Target, Apoptosis inhibitor 5: MPTVEELYRNYGILADATETAGQHKDAYQAILDGVKGGAKEKRLAAQFIPKFFKHFPELADSAINAQLDLCEDEDVSVRIRTFVGL

Starting nanobody (both chains are numbered sequentially): QVQLVESVGGLVQPGDSLRLSCAASGPSFSSYNMAWFRQVPGKEREFVSHIFRDGFKYYADSVEGRFTISRDSAKRTVYLQMNTLAPEDTAAYYCAAGRSVKGDYFRAEGYDSWGQGTLVTVSS

The two are predicted to dock like this:
């Protein structure tokens, strides 16, 4: 199960890479896996997924599906974070 | 290495607000991840808030909704706006900076530059 710390670390890898974020597919996949976490992990994932979406065309379908799942989450705070991230 | 200097803290009453600032000197302010920690005597430094280079922010549960971290690259400054202060917020507040991604943004060991700390006291 992904943790808040793992998601945050992987986001840091992407944010530090800037224009070369696309070279870190594993970091983006770890962020996508945040949809399998608890509420805190899902709130982070919902905000992180859209930030680097354009860098990962090969994962676009997975990212879209993950974001749609988060929009339907039972937790209101997850749903709110998902709309803010859009 | 960047050098960090916190603003003067203060003595406030419960419910008050206070804004801390942390001025950075040295090269490459925009390349640092910035954080605030706090420490009560006899305890370990406690994570308060973090802000990435790109502006994404995260808060400890105990302060979320009350505290806001921000940064101003032009002024080379990071801020902590503390609203609805309570006696349990009494601590020495420390500004921290790091460029290394060690996967430990929420722990003091992840940072290599620190201010000297500034005391915030919320009367009981």
């Amino acid at each position: 199960m992904p943790t808040v710390e793992e998601l945050y670390r992987n986001y840091g890898i992407l944010a530090d890479a800037t224009e070369t974020a696309g070279q870190h597919k594993d970091a983006y996949q770890a962020i996508l896996d945040g949809v399998k976490g608890g509420a805190k992990e899902k709130r982070l994932a919902a905000q992180f997924i859209p930030k680097f979406f354009k860098h990962f065309p090969e994962l676009a379908d997975s990212a879209i599906n993950a974001q749609l799942d988060l929009c339907e989450d039972e937790d209101v705070s997850v749903r709110i974070r998902t709309f803010v991230g859009l | 290495q960047v050098q960090l200097v916190e603003s003067v803290g203060g003595l406030v009453q419960p419910g008050d607000s206070l804004r801390l600032s942390c001025a950075a000197s040295g090269p490459s302010f925009s390349s640092y991840n910035m954080a605030w920690f706090r420490q009560v005597p006899g305890k370990e430094r406690e994570f308060v808030s973090h802000i990435f280079r790109d502006g994404f922010k995260y808060y400890a549960d105990s302060v979320e909704g009350r505290f806001t971290i921000s940064r101003d690259s032009a002024k080379r400054t990071v801020y902590l706006q503390m609203n609805t202060l309570a006696p349990e917020d009494t601590a020495a507040y420390y500004c921290a900076a790091g460029r290394s991604v060690k996967g430990d943004y929420f722990r003091a060991e992840g940072y290599d530059s620190w201010g000297q700390g500034t005391l915030v006291t919320v009367s009981s």

All structures and outcomes here are computed predictions, and none has been tested at the bench.

## Mutant 1

Variant F56M, Y58F → predicted affinity loss against the baseline, the best design so far and at this point the starting nanobody. In the binder's CDR2, F56 lies against target Y8, Y11, L44, Q47 and F48, while methionine reaches only Y11 and F48. Binder Y58 touches target V4, Y8 and L44, but phenylalanine keeps only Y8. Binder H50 and F52 also lose hold of target Y8. Thinner coverage of this largely hydrophobic patch probably explains the loss, and neither replacement is kept.

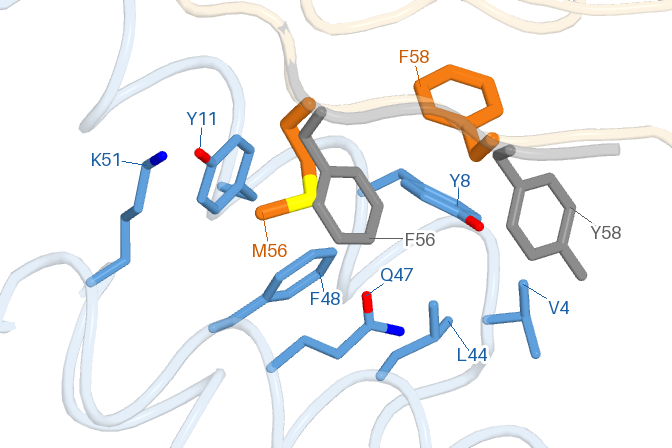
F56M and Y58F near target Y8, Y11, L44 and F48, with old side chains in gray, new ones in orange and target residues in blue. In every panel, a dashed line is a polar contact in that particular model; the discussion ignores those that don't recur across predictions.

## Mutant 2

Relative to the baseline, F52W, K57A, V101S and G110D together sharply lower predicted affinity. No reliable binding pose emerges, so the new contacts are unknown. In the baseline, binder F52 (CDR2) rests on target Y8, Y11 and G12, whereas K57 (CDR2) and V101 (CDR3) only graze the target and G110 (CDR3) has no lasting contact. Tryptophan may fit poorly against the helix at G12, but any of the replacements could be responsible.

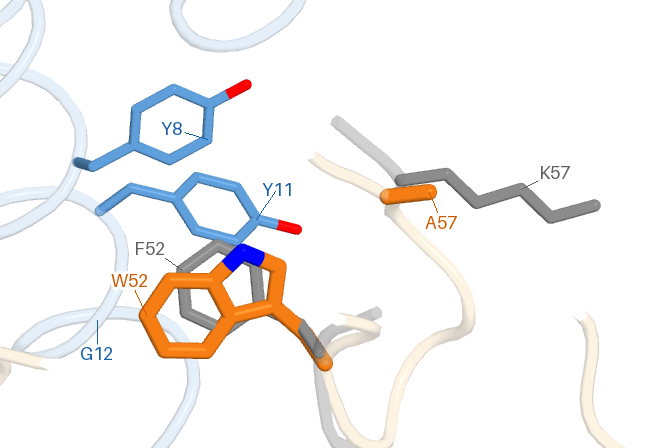
F52W and K57A beside target Y8, Y11 and G12.

## Mutant 3

The F52W, Y105Q mutant is predicted to bind the target far less strongly than the baseline. Its placement is again uncertain. Binder F52 and Y105 (CDR3) both lean on target Y8 in the baseline, so enlarging one ring while removing the other may disturb the fit around that tyrosine.

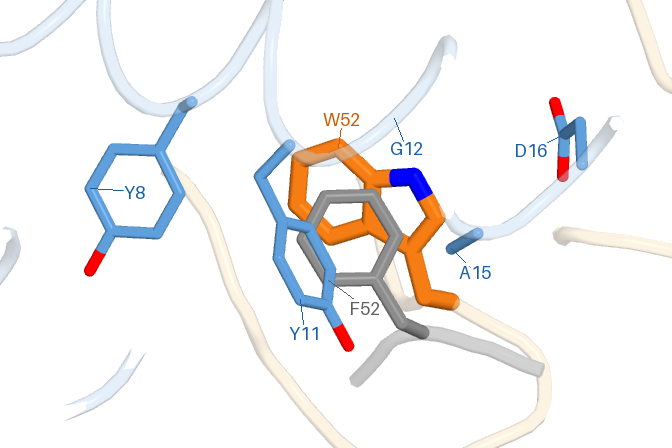
F52W with target Y8, Y11, G12, A15 and D16.

## Mutant 4

Versus the baseline, the H50W, Y105T mutant is predicted to be much the weaker binder. It has no dependable pose. Binder H50 (CDR2) normally touches and hydrogen-bonds to target Y8, and a bulky indole may crowd that spot. Threonine also removes the ring that binder Y105 sets against the same tyrosine, and the two effects cannot be separated.

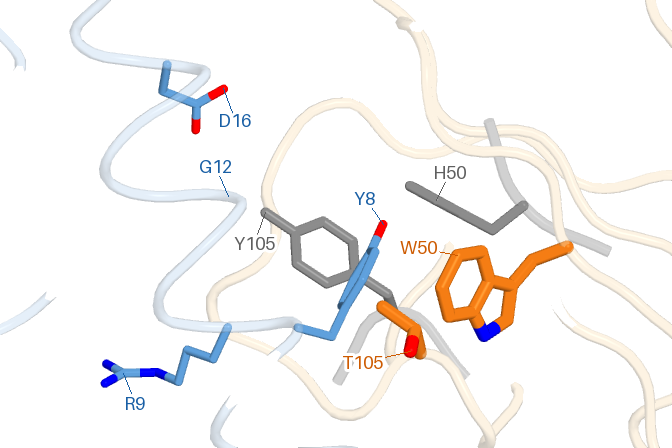
H50W and Y105T near target Y8, R9 and G12.

## Mutant 5

Entry for F56Y, G103W. Predicted verdict: severely impaired binder. The complex cannot be modelled with confidence. Tyrosine adds a hydroxyl where binder F56 meets target L44 and F48, and burying a polar group without a partner is costly. Alternatively, tryptophan may be too large for CDR3 position 103, where glycine just brushes target R9.

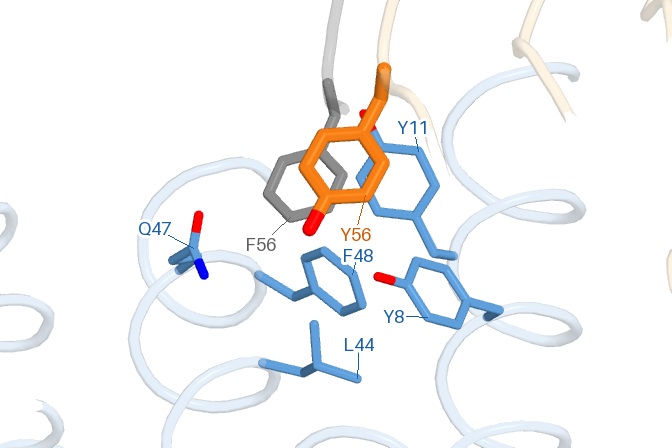
F56Y among target Y8, Y11, L44, Q47 and F48.

## Mutant 6

Variant H50G, G103N → predicted affinity loss. Glycine gives up the packing and hydrogen bond between binder H50 and target Y8, while binder N103 gains a backbone hydrogen bond with target R9. Binder N33, R53 and Y105 pick up contacts with target D16, A15 and G12, respectively. However, binder Y58 and F106 leave target V4, and Y58 also leaves L44. The gains apparently do not repay the lost hydrophobic contact.

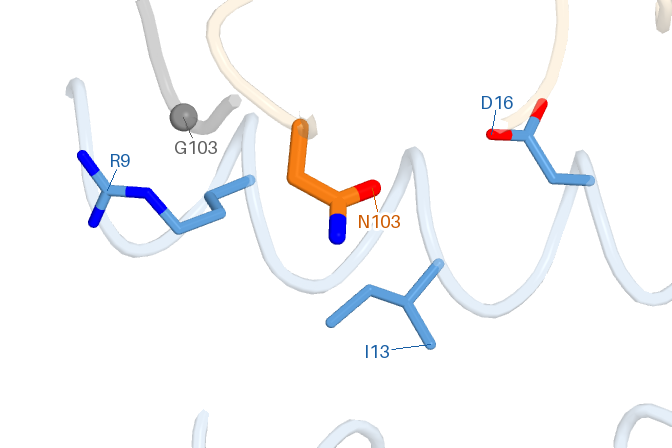
G103N near target R9, I13 and D16.

## Mutant 7

Against the baseline, N33Y with F106Y greatly lowers predicted affinity. No trustworthy pose is found. Binder N33 (CDR1) sits at the edge of contact with target D16 and may lack room for a ring. Binder F106 (CDR3) covers target V4, E5 and Y8, where an added hydroxyl could be hard to accommodate.

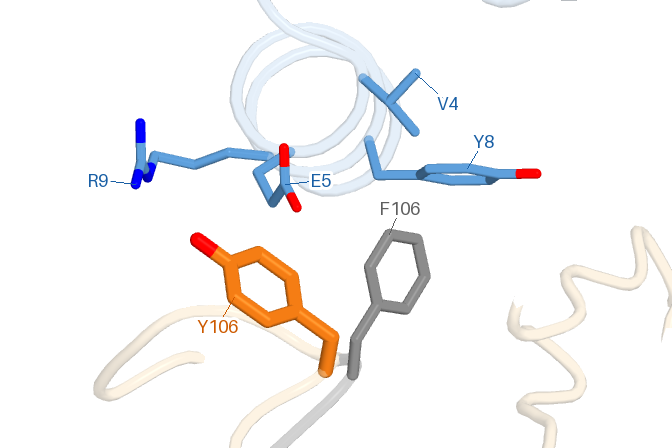
F106Y against target V4, E5, Y8 and R9.

## Mutant 8

The N33S, Y58F mutant is expected to bind less strongly than the baseline. Serine, like asparagine, hardly reaches target D16. As in mutant 1, binder F58 keeps target Y8 but loses V4 and L44, and binder H50 disengages from Y8. Binder F56 also loses L44, though binder D54 gains a salt bridge to target K51. The recurring pattern suggests that the Y58 hydroxyl helps seat CDR2, but Y58F is never tested alone.

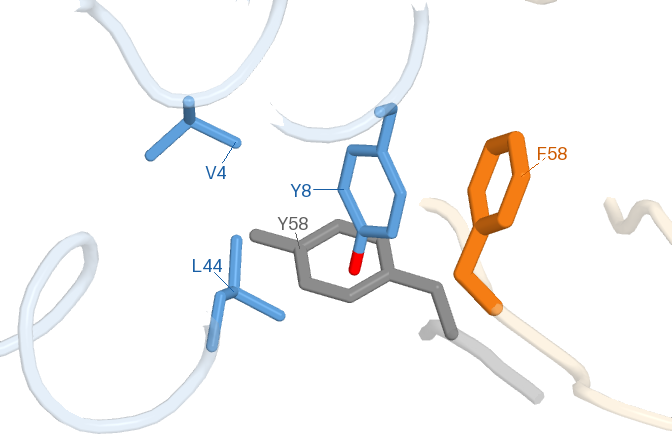
Y58F beside target V4, Y8 and L44.

## Mutant 9

Versus the baseline, Y58R with Y105N gives a far weaker predicted binder. Its pose is unresolved. Both replacements remove rings from target Y8, and arginine brings a charge to where binder Y58 meets the nonpolar target residues V4 and L44, a plausible mismatch. The starting nanobody remains the baseline.

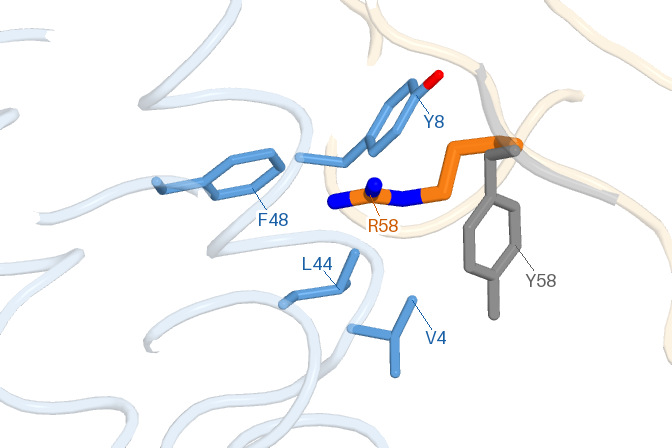
Y58R, overlaid on the earlier design's pose, with target V4, Y8, L44 and F48.

## Mutant 10

Entry for F56M, G98I, D104V, Y105N. Predicted verdict: improved binder. Binder M56 again touches only target Y11 and F48. In CDR3, I98 has no stable target contact, V104 grazes target R9, and N105 trades packing on target Y8 for faint contact with E5 and R9. Binder H50 loses target Y8 and binder Y58 loses L44. In return, binder D54 forms a salt bridge with target K51, K57 makes a backbone hydrogen bond to target Y8, and R53 settles against target D16.

The CDR3 replacements may reshape the loop, but none can be credited individually. Evidently the rings at binder positions 56 and 105 are dispensable in this combination. All four replacements enter the new baseline.

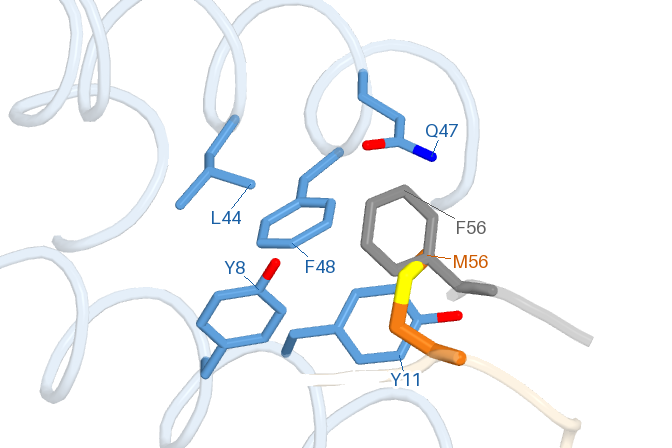
F56M among target Y8, Y11, L44, Q47 and F48.

## Mutant 11

Variant F52I, G103N, N105A, R107P → large predicted affinity loss. There is no credible pose to inspect. Branched isoleucine may not reproduce the flat face that binder F52 presents to target Y8, Y11 and G12. The other positions, all in CDR3, have little or no target contact in the baseline, although proline could distort the loop.

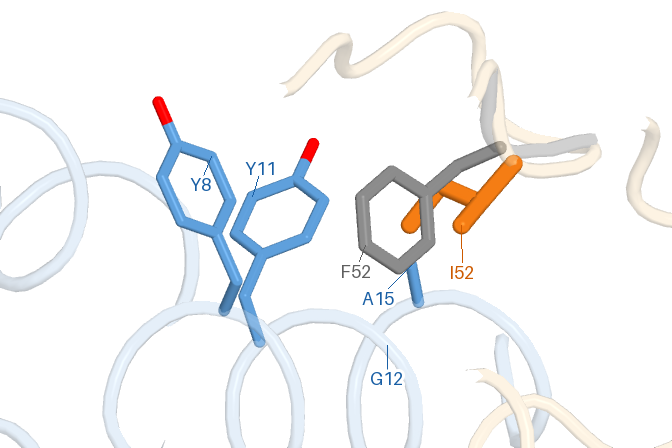
F52I, overlaid on the earlier design's pose, with target Y8, Y11, G12 and A15.

## Mutant 12

Compared with the baseline, R53D, S100T, V101T and F106M together steeply lower predicted affinity. The model cannot place this mutant reliably. Binder R53 (CDR2) forms a salt bridge with target D16, which aspartate would be expected to repel. Methionine removes the binder's F106 ring from target E5, Y8 and R9. Binder S100 only skims target D16, while V101T adds polarity against target G12. Several causes are therefore possible.

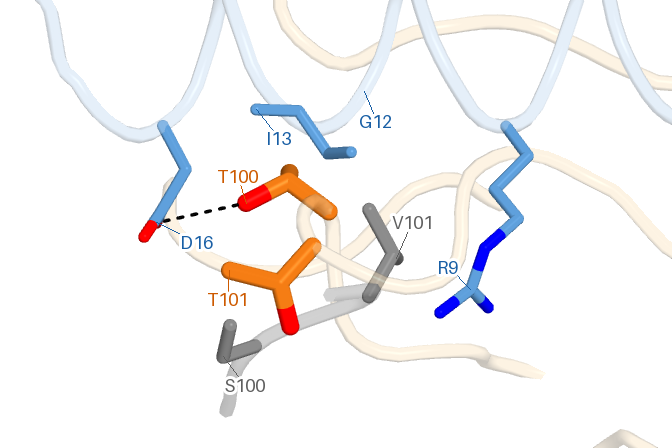
S100T and V101T near target R9, G12, I13 and D16.

## Mutant 13

The F52Y, R53K mutant is predicted to bind less strongly than the baseline. Binder Y52 still rests on target Y8, Y11 and G12, and adds a hydrogen bond to the backbone of Y8. Binder K53 preserves both the packing and the salt bridge with target D16. The contacts do not explain the loss, and both replacements are dropped.

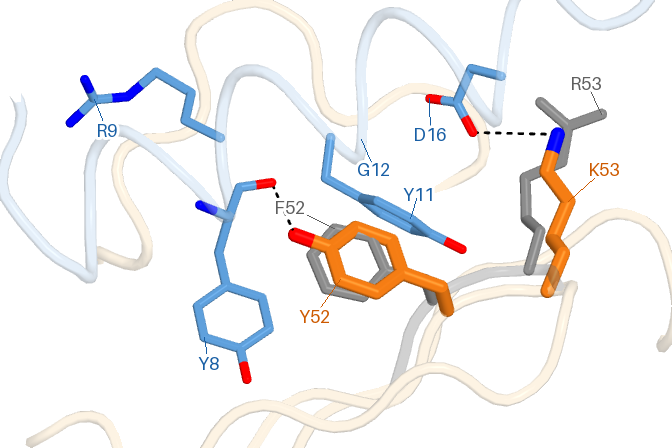
F52Y and R53K with target Y8, Y11, G12 and D16.

## Mutant 14

Versus the baseline, the F52L, Y58K mutant is computed to be the weaker binder by a wide margin. No convincing pose results. Binder F52 and Y58 both bear on target Y8, and Y58 also covers V4 and E5. Leucine and lysine probably cannot replace those broad aromatic surfaces, even though lysine could in principle pair with E5.

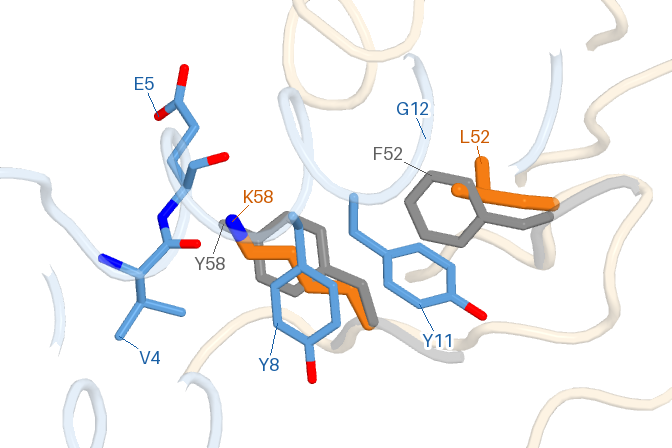
F52L and Y58K, overlaid on the earlier design's pose, with target V4, E5, Y8, Y11 and G12.

## Mutant 15

Entry for K57A, G103T. Predicted verdict: improved binder. Binder A57 keeps the backbone hydrogen bond to target Y8, which needs no lysine side chain. Binder T103 lies against target R9 and I13, where glycine scarcely reached R9. Binder S100 gains packing on target D16, while binder R53, V101 and K102 lose theirs on target D16, G12 and I13, respectively. A compact branched side chain filling space at 103 is a plausible source of the gain, though K57A may contribute. Both replacements join the baseline.

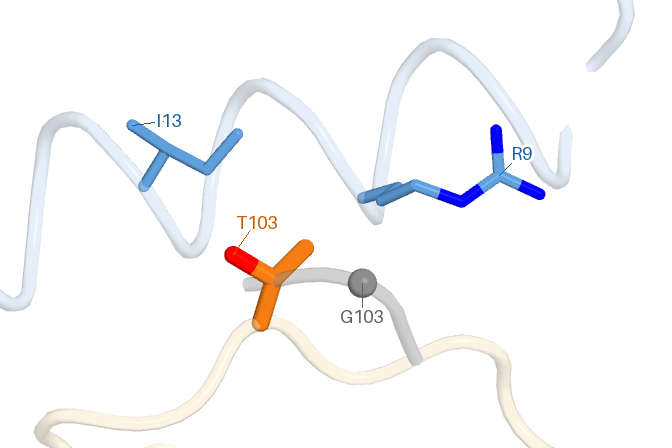
G103T beside target R9 and I13.

## Mutant 16

Variant R99P, S100T → predicted affinity gain. Neither arginine nor proline at CDR3 position 99 holds a contact with the target. Binder T100 touches target D16 as serine did, and binder R53 loses its salt bridge to D16. The contacts do not account for the gain, but proline and threonine may stiffen the loop in a useful shape. Both are carried forward.

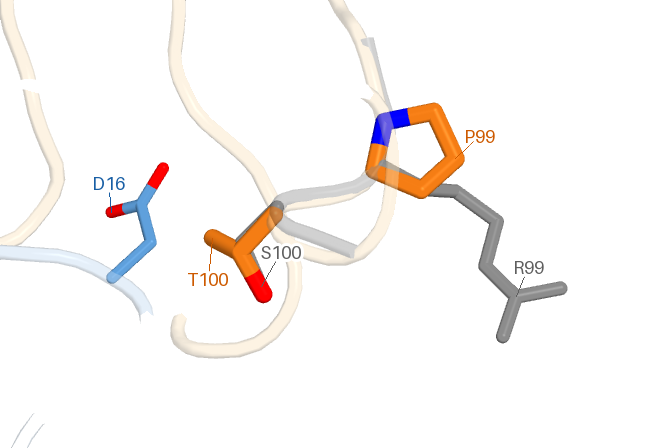
R99P and S100T with target D16.

## Mutant 17

S31D with T103I keeps predicted affinity at about the baseline level. Binder position 31 (CDR1) stays out of steady contact, and I103 meets target R9 and I13 just as threonine does. This suggests that shape matters more than the hydroxyl at 103. The baseline is unchanged.

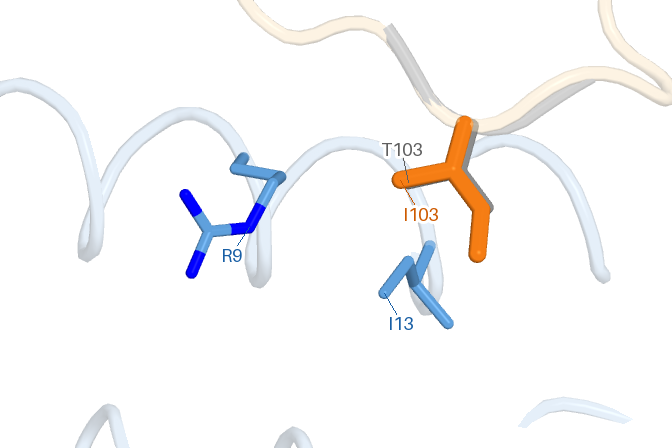
T103I beside target R9 and I13.

## Mutant 18

The F52R, N105D, F106Y, R107K mutant is predicted to bind far less strongly than the baseline. Its pose is too uncertain to read. Arginine puts a charge where binder F52 meets target Y8, Y11 and G12, and aspartate at binder position 105 could repel the nearby target E5. The other replacements alter the binder's F106 ring on target E5, Y8 and R9, and its R107 salt bridge to E5. No single cause can be picked out.

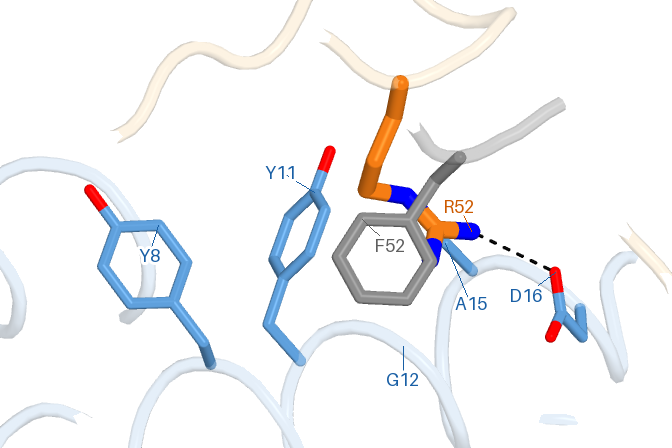
F52R with target Y8, Y11, G12, A15 and D16.

## Final design

Mutant 16 is the best overall, with a confidently modelled interface and far better predicted binding than the start. It carries F56M, K57A, G98I, R99P, S100T, G103T, D104V and Y105N.

Final sequence: QVQLVESVGGLVQPGDSLRLSCAASGPSFSSYNMAWFRQVPGKEREFVSHIFRDGMAYYADSVEGRFTISRDSAKRTVYLQMNTLAPEDTAAYYCAAIPTVKTVNFRAEGYDSWGQGTLVTVSS

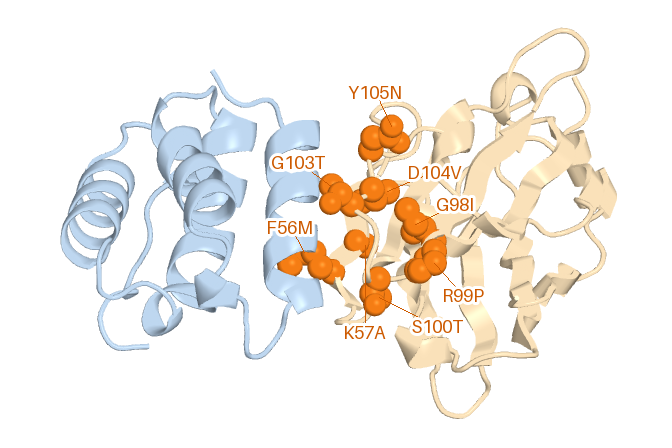
The whole final complex, with the target in pale blue, the binder in pale orange and side chains that differ from the start as orange spheres.

## What the predictions favor

The predictions favor a binder that surrounds target Y8 and covers the helix face from V4 to D16. Binder F52, Y58 and F106 supply the aromatic core. Every mutant that replaces one of them fares worse, even with a similar ring, although each also carries other replacements. Binder position 56 suits a nonpolar side chain against target Y11 and F48, and methionine can serve. Position 103 suits threonine or isoleucine against target R9 and I13. Position 57 contributes through its backbone, so alanine suffices, and proline and threonine at 99 and 100 are favored as a pair.

Polar contacts ring this core. Binder D54, D61 and R107 form salt bridges with target K51, K40 and E5, respectively, and D54 also hydrogen-bonds to target Y11. Binder N33 and R53 hydrogen-bond to target D16, the latter to its backbone.

With the caution that replacements come in groups, the predictions argue against tryptophan at binder positions 50, 52 and 103, charged or aliphatic residues at 52, positive charges at 58, and acidic residues facing target E5 or D16. An extra hydrogen bond does not by itself signal better predicted binding, and replacements that scarcely touch the target may still matter through the shape of CDR3.